# Minibinder variants against a bacterial YdhG-like domain-containing protein

Target, YdhG-like domain-containing protein: MNSAKRPKNISEYINSAPKQAQKKLREMRATVRSAAPKAREEIKWSMPAFSGRRILVMFAVFKKHIGFYPTPSAVRAFAKELKKYSYARGSIQFPLDKPLPKSLVKKITVFRVRESNEQDKKWRP

Starting minibinder: FMMQYRAMKKYFNKHGPRMPQANLEQMIQIYKSLIANTGDEYLKRRLKRLIKRVQAQLAKLLAQ

Co-folded model of the target and the binder:
């Protein structure tokens, strides 16, 4: 019997989420995918993740918002544009009852892709 | 949220010393989100203990 087991992929995660959140989770996934088309879509820590050599961004659904985890450096880089959202050192909350700011999500994700690529260059001899 | 806690605990127990700073910071922020969004006091206690361990590993990494 299929039970509440750990989701194996992002589709399973979304399908097991509360129905009222599923559309916005699909929007989040599509937006991140458009900004990081070469990233691997996976489940990390039982949550959606988009990864290159490193985890680029993660997100999760909560009762009234989507939590977005792009790292502290990305939050700092976009602090001005984040003024109208609840955010912390490395997390941003996007309310389920408001439109997803797709342009901002794309920009943050592109930033993470570029930052990750620069870190990869530093690791090469 | 117990599923996420268990997955993060298992991952940290196996890979913690080798986790990069960014992953440790992501894990800490996710734990804070879970703590803020659960009413389960048993789970909160578990999350608070694990976050202290992750924070200690981050501090150790930053001291190197």
């Amino acid at each position: 019997m299929n039970s509440a087991k750990r989701p194996k992929n992002i589709s399973e995660y979304i399908n097991s989420a509360p129905k009222q959140a599923q559309k916005k989770l699909r929007e989040m996934r599509a937006t991140v995918r458009s900004a990081a088309p070469k990233a691997r879509e996976e489940i990390k820590w039982s949550m959606p993740a988009f990864s290159g050599r490193r985890i680029l961004v993660m997100f999760a659904v909560f009762k009234k918002h989507i939590g977005f985890y792009p790292t502290p450096s990305a939050v700092r880089a976009f602090a001005k544009e984040l003024k109208k959202y609840s955010y912390a050192r490395g997390s941003i909350q996007f309310p389920l009852d408001k439109p997803l700011p797709k342009s901002l999500v794309k920009k943050i994700t592109v930033f993470r892709v570029r930052e990750s690529n620069e870190q990869d260059k530093k690791w090469r001899p | 949220f117990m599923m996420q806690y268990r997955a993060m605990k298992k991952y940290f127990n196996k890979h913690g010393p080798r986790m990069p700073q960014a992953n440790l910071e992501q894990m800490i922020q996710i734990y804070k989100s879970l703590i803020a969004n659960t009413g389960d006091e048993y789970l909160k206690r578990r999350l608070k203990r694990l976050i202290k361990r992750v924070q200690a590993q981050l501090a150790k990494l930053l001291a190197q």

Every structure and outcome here is a computed prediction, not a measurement.

## Design 1: p.Tyr11Met

Compared with the starting sequence, p.Tyr11Met in binder helix 1 produces looser predicted binding. Methionine still lies against target Trp45, while binder Gln4 loses its hydrogen bond to the target's Ser46 backbone. A flat ring may suit the tryptophan better than a flexible chain. Tyr11 stays.

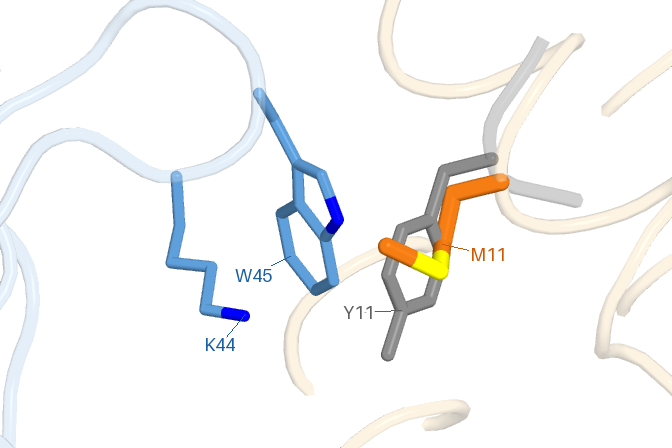
The p.Tyr11Met site with target Lys44 and Trp45, showing the old side chain in gray, the new in orange and target residues in blue. Each close-up shows one of several predicted models, with close polar atoms joined by dashes; the text counts only contacts that most of the models share.

## Design 2: p.Asn37Leu

Binder helix 2 is altered by p.Asn37Leu, and the modelled grip loosens. Leucine keeps the contact with target Phe62 and reaches His65, but binder Ser33 leaves Phe62 and binder Gln4 loses its hydrogen bond. This position may prefer a compact polar residue, and Asn37 remains.

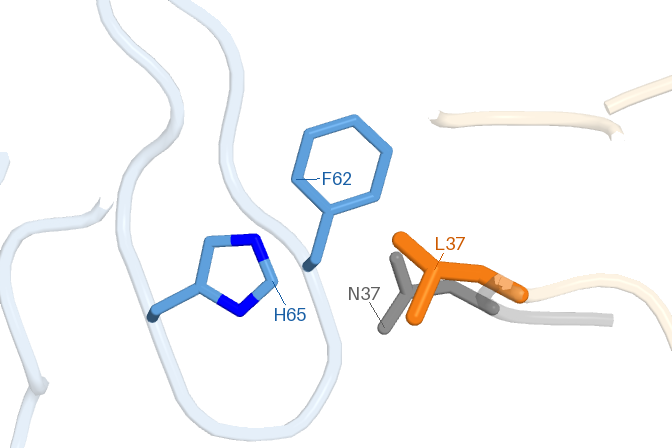
The p.Asn37Leu site with target Phe62 and His65.

## Design 3: p.Gln26Ile

For p.Gln26Ile in helix 2, the predicted binding outlook is strongly positive. Glutamine touches target Trp45 and Thr71 and hydrogen-bonds to the Tyr69 backbone. Isoleucine keeps only Thr71 of these and adds target Ile55 and Met58.

Nearby, binder Ala22 meets target Arg54, and binder Asn23 bonds to the Ile55 backbone. Covering a hydrophobic patch with a nonpolar side chain probably outweighs the losses, which include binder Gln4's hydrogen bond and the salt bridge from binder Glu25 to target Arg89. This design becomes the parent sequence.

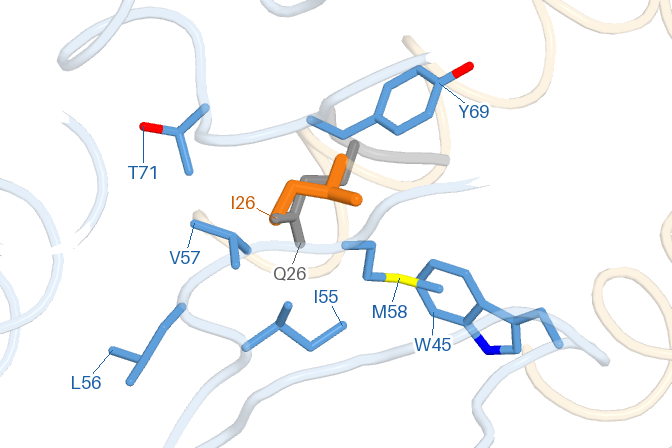
The p.Gln26Ile site with target Trp45, Ile55, Met58, Tyr69 and Thr71.

## Design 4: p.Gln29Val

The p.Gln29Val variant is predicted to be a worse binder than the parent sequence. On helix 2, valine retains target Tyr69 and Gly90 and adds Ser91, but gives up glutamine's hydrogen bond to the Gly90 backbone. Binder Ser33 also leaves target Phe62. A branched side chain may fit poorly so near the target's loop, and the mutation is dropped.

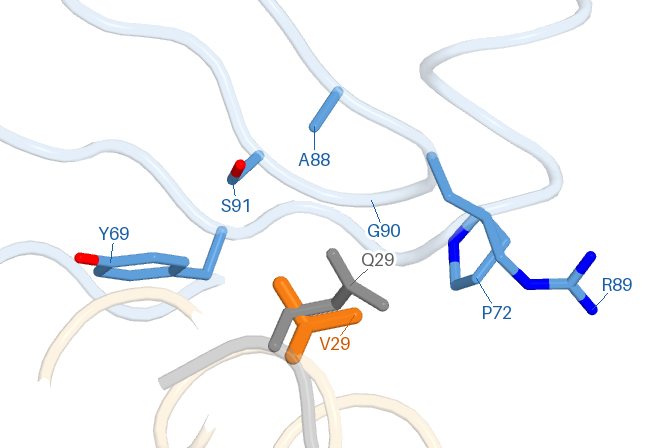
The p.Gln29Val site with target Tyr69, Gly90 and Ser91.

## Design 5: p.Asn23Asp

Prediction: p.Asn23Asp in binder helix 2 leaves binding as is. Both residues rest against target Ile55 and hydrogen-bond to its backbone, so their shared shape may matter more than charge. Binder Tyr11 gains a hydrogen bond to target Lys44 without evident benefit. Asn23 is kept.

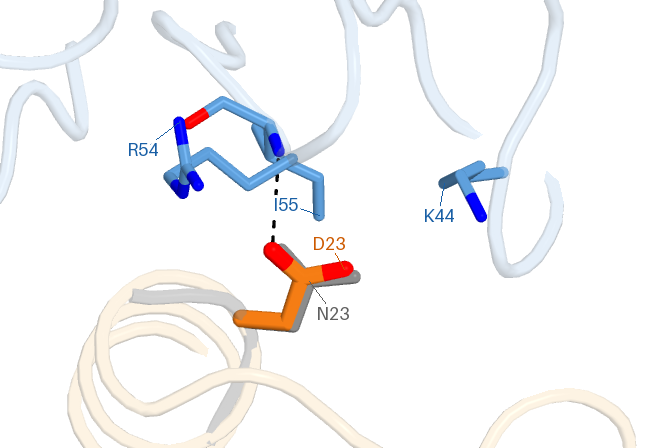
The p.Asn23Asp site with target Lys44, Arg54 and Ile55.

## Design 6: p.Gln4Met/p.Gln29Ile

Against the parent sequence, p.Gln4Met/p.Gln29Ile produces much looser predicted binding. In helix 1, Met4 keeps target Met47 but loses Ser46. Ile29 trades target Tyr69 for Pro72 and touches Gly90 without the hydrogen bond.

Binder Met19, Pro20 and Ile26 also part from target Trp45, Arg54 and Met58, respectively, suggesting a wider shift. The mutations' effects cannot be separated, and neither is kept.

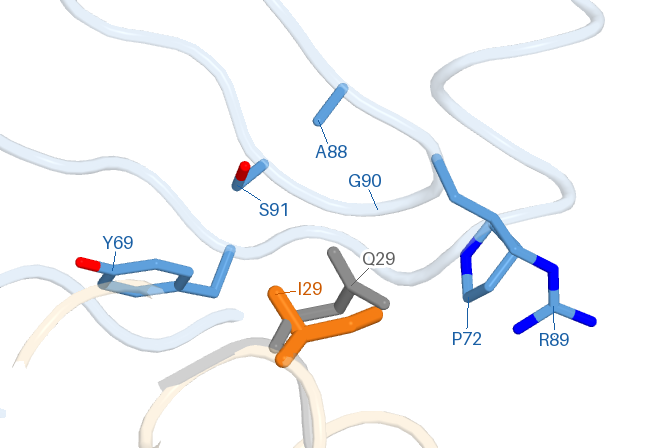
The p.Gln29Ile site with target Tyr69, Pro72 and Gly90.

## Design 7: p.Gln4Ile

The binder is altered by p.Gln4Ile, and its computed grip loosens. Glutamine touches target Ser46 and Met47, whereas isoleucine reaches only Met47. A branched, nonpolar residue may be a poor match beside this loop, though the lost contact alone need not explain the result. Gln4 stays.

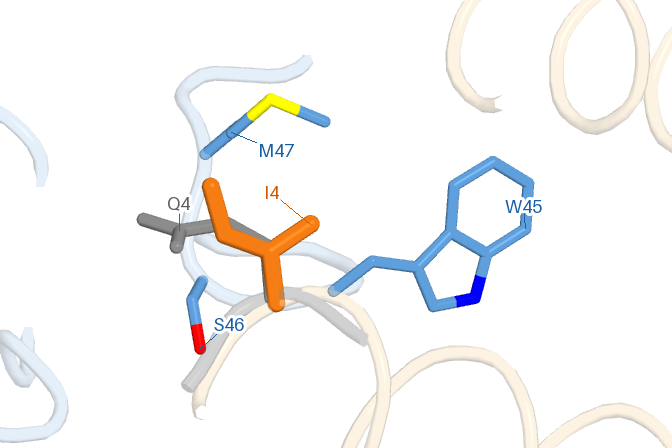
The p.Gln4Ile site with target Trp45, Ser46 and Met47.

## Design 8: p.Phe1Met/p.Gln29Ala

For p.Phe1Met/p.Gln29Ala, the predicted binding outlook is positive. At the binder's N-terminus, methionine takes over phenylalanine's contact with target Phe62. Ala29 sits against target Tyr69 and Gly90 without glutamine's hydrogen bond, and binder Ile26 now reaches Tyr69 too.

A small side chain may let helix 2 settle closer, although neither mutation can be credited alone. Both enter the parent sequence.

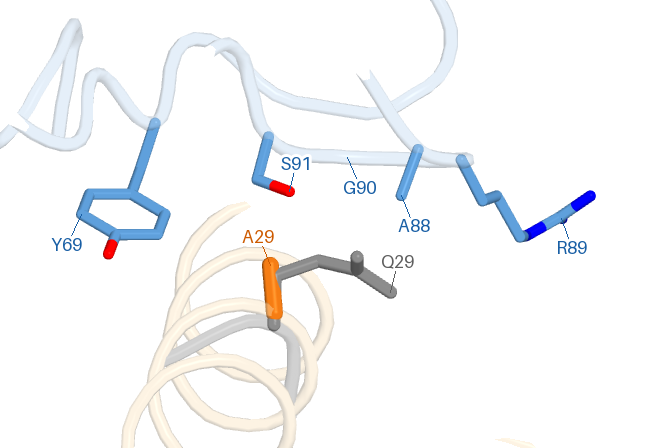
The p.Gln29Ala site with target Tyr69, Gly90 and Ser91.

## Design 9: p.Tyr11His

In the model, the p.Tyr11His variant looks like neither a better nor a worse binder than the parent sequence. Histidine preserves the contact with target Trp45. Given the methionine result, an aromatic ring seems to be the useful feature. Tyr11 is retained.

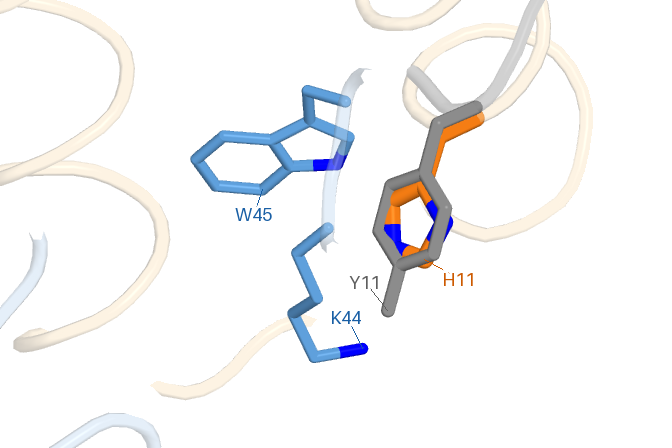
The p.Tyr11His site with target Lys44 and Trp45.

## Design 10: p.Lys9Ala

Prediction: p.Lys9Ala in binder helix 1 leaves binding unchanged. Neither residue makes a lasting contact with the target, which probably explains why removing the charge matters so little. The parent sequence stands.

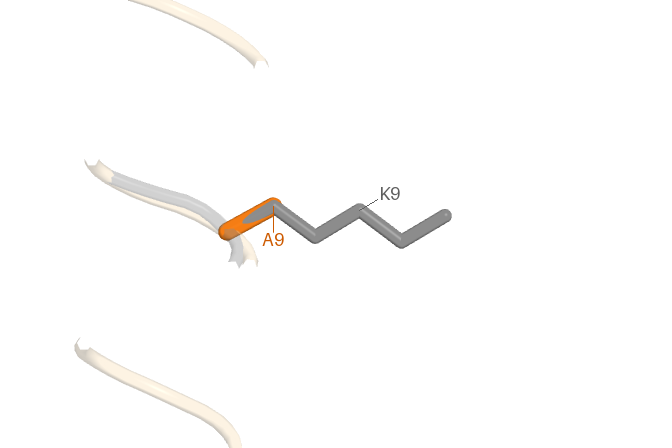
The p.Lys9Ala site, with no target residue near enough to draw.

## Design 11: p.Asn23Asp/p.Ser33Ala

Relative to the parent sequence, p.Asn23Asp/p.Ser33Ala gives equivalent predicted binding. Asp23 maintains the bond to the target's Ile55 backbone, and binder Tyr11 again bonds to target Lys44. On helix 2, Ala33 still touches target Phe62 and Tyr69 but lacks serine's hydrogen bond to Tyr69, a residue that binder Ala29 also leaves. That bond appears dispensable, at least in this pairing. Neither mutation is carried forward.

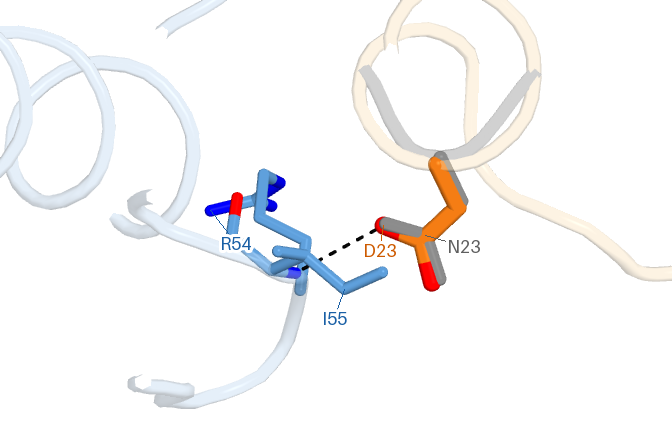
The p.Asn23Asp site with target Arg54 and Ile55.

## Design 12: p.Met27Trp/p.Ala29Ser

Helix 2 is altered by p.Met27Trp/p.Ala29Ser, and the modelled grip loosens sharply. Trp27 contacts target Trp45, as methionine does. Ser29 hydrogen-bonds to the target's Gly90 backbone but loses Tyr69. Binder Met3, Gln4 and Ile26 lose target Lys5, Ser46 and Tyr69, respectively.

Bulk at position 27, polarity at 29 or both may disturb how the helices sit. The pair is discarded.

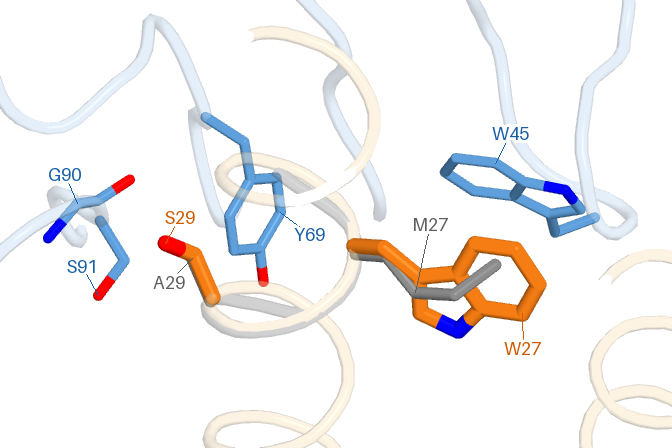
The p.Met27Trp/p.Ala29Ser sites with target Trp45, Tyr69 and Gly90.

## Design 13: p.Ile30Trp

For p.Ile30Trp in helix 2, the computed binding outlook is negative. Isoleucine nestles among target Trp45, Met47, Met58 and Tyr69, while tryptophan exchanges Trp45 and Met58 for target Ala60 and Phe62. Binder Gln4 loses its contacts, and binder Leu34 leaves Phe62. The large ring probably overfills this hydrophobic site. Ile30 stays.

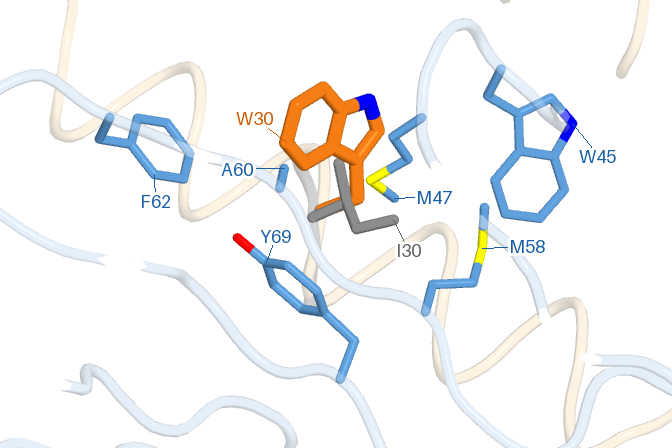
The p.Ile30Trp site with target Trp45, Met47, Met58, Ala60, Phe62 and Tyr69.

## Design 14: p.Ala7Ile

The p.Ala7Ile variant is expected to bind about as well as the parent sequence. On helix 1, isoleucine keeps target Trp45 and adds Arg6. Meanwhile, binder Met3 and Gln4 lose target Ser46, and Gln4 also loses target Met47. The gain and losses may cancel. Ala7 remains.

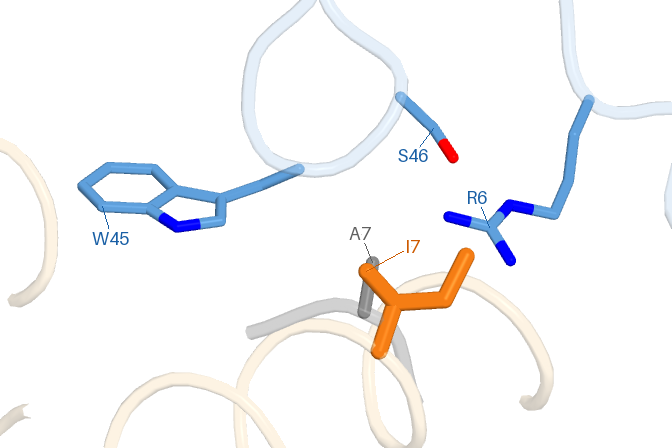
The p.Ala7Ile site with target Arg6, Trp45 and Ser46.

## Design 15: p.Ile30Val

Prediction: p.Ile30Val in the binder leaves binding about the same. The shorter valine holds target Met47 and Tyr69 but no longer reaches Trp45 or Met58. This site seems to tolerate a little empty space better than extra bulk. The parent sequence keeps isoleucine.

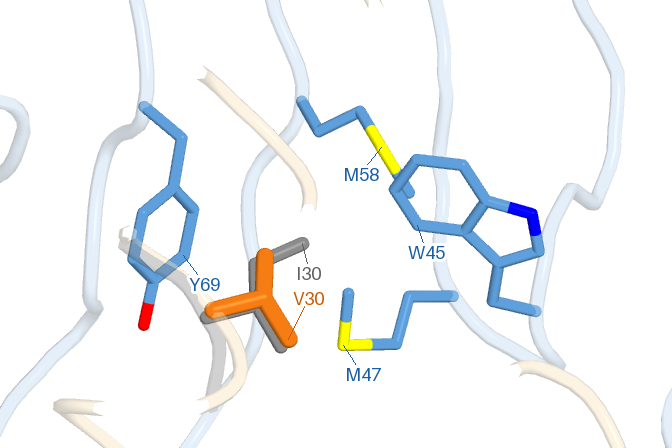
The p.Ile30Val site with target Trp45, Met47, Met58 and Tyr69.

## Design 16: p.Asn37Ser

Compared with the parent sequence, p.Asn37Ser produces equivalent modelled binding. Serine stays against target Phe62, although binder Met1 loses touch with that ring. Together with the leucine result, this suggests a preference for small polar residues here. Asn37 is kept.

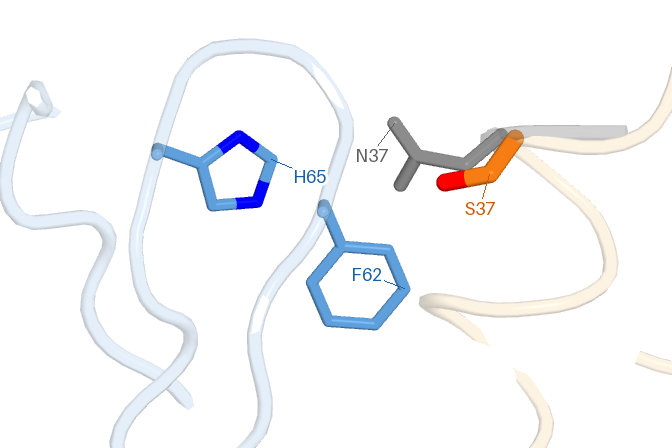
The p.Asn37Ser site with target Phe62 and His65.

## Design 17: p.Tyr11Gln/p.Ala29Val

The binder is altered by p.Tyr11Gln/p.Ala29Val, and its predicted grip becomes far weaker. Gln11 still meets target Trp45, and Val29 adds target Pro72 and Ser91 to alanine's contacts. However, binder Met19, Glu25 and Ile26 lose target Trp45, Pro72 and Tyr69, respectively.

Ring loss at position 11 and branching at 29 both echo earlier setbacks, but their shares are unknown. Neither mutation is kept.

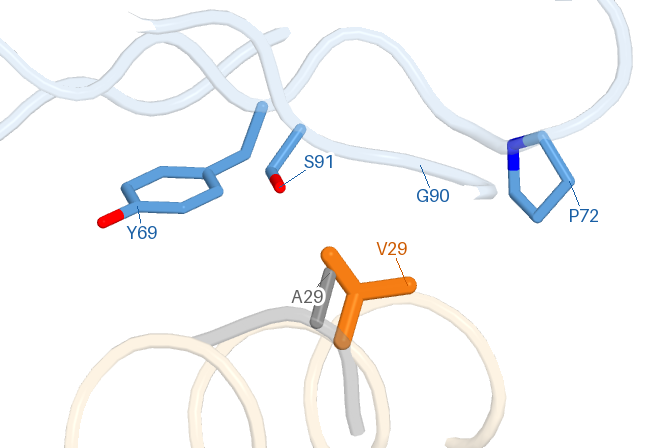
The p.Ala29Val site with target Tyr69, Pro72, Gly90 and Ser91.

## Design 18: p.Met3Glu

For p.Met3Glu in helix 1, the predicted binding outlook is neutral. Methionine lies along target Ala4, Lys5, Arg6 and Ser46. Glutamate instead forms a salt bridge with Arg6 and a hydrogen bond to Ser46, which apparently compensate for the lost packing. Met3 stays.

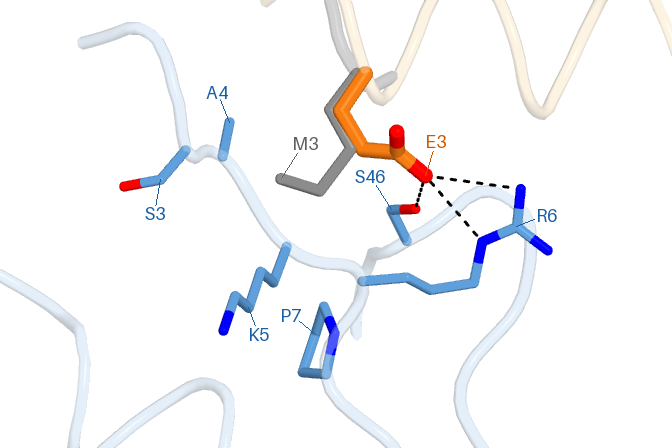
The p.Met3Glu site with target Ala4, Lys5, Arg6 and Ser46.

## Design 19: p.Pro20Asp

As modelled, the p.Pro20Asp variant binds neither better nor worse than the parent sequence. In the loop between the binder's helices, proline rests on target Arg54, which aspartate only grazes despite its opposite charge. Binder Ala22 leaves Arg54, and binder Asn23 loses its hydrogen bond. A new bond from binder Tyr11 to target Lys44 may offset this. Pro20 remains.

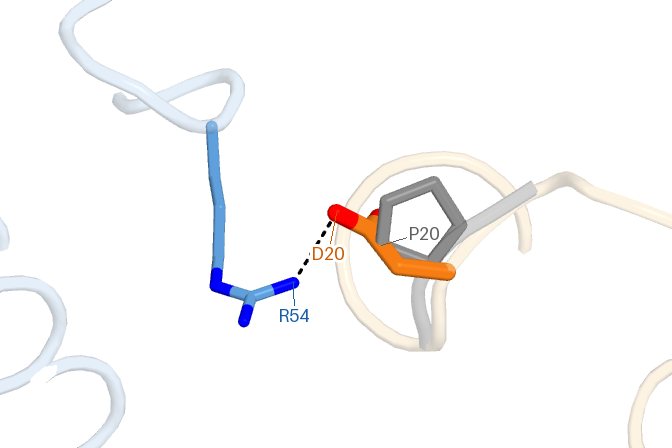
The p.Pro20Asp site with target Arg54.

## Final sequence and target preferences

The best design overall carries p.Phe1Met/p.Gln26Ile/p.Gln29Ala. It is predicted to bind far better than the start, with a confidently modelled interface.

Final minibinder: MMMQYRAMKKYFNKHGPRMPQANLEIMIAIYKSLIANTGDEYLKRRLKRLIKRVQAQLAKLLAQ

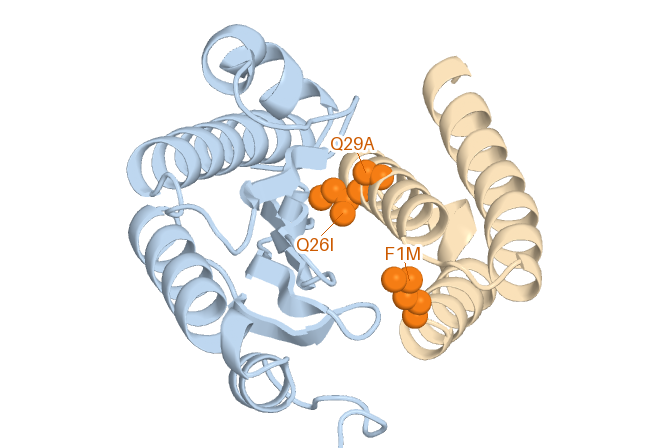
The whole final complex, with the target in pale blue, the binder in pale orange and the side chains that differ from the start as orange spheres.

The predictions favor a closely fitting hydrophobic face on binder helix 2. The clearest preference is isoleucine over glutamine at position 26, against target Ile55, Met58, Tyr69 and Thr71. Binder position 30 suits isoleucine or valine. Alanine is favored at 29, opposite target Tyr69 and Gly90, though its benefit is seen only together with binder Met1.

Binder positions 7, 8, 11, 19 and 27 surround target Trp45, with tyrosine or histidine preferred at 11. The models also favor glutamine at binder position 4 and a small polar residue at 37, while positions 3, 7, 9, 20, 23 and 33 tolerate the mutations tried.

In the binder, the predictions argue against valine at 29, tryptophan at 30, methionine at 11, isoleucine at 4 and leucine at 37. Overall, this target appears to reward well-sized nonpolar packing more than added hydrogen bonds or salt bridges.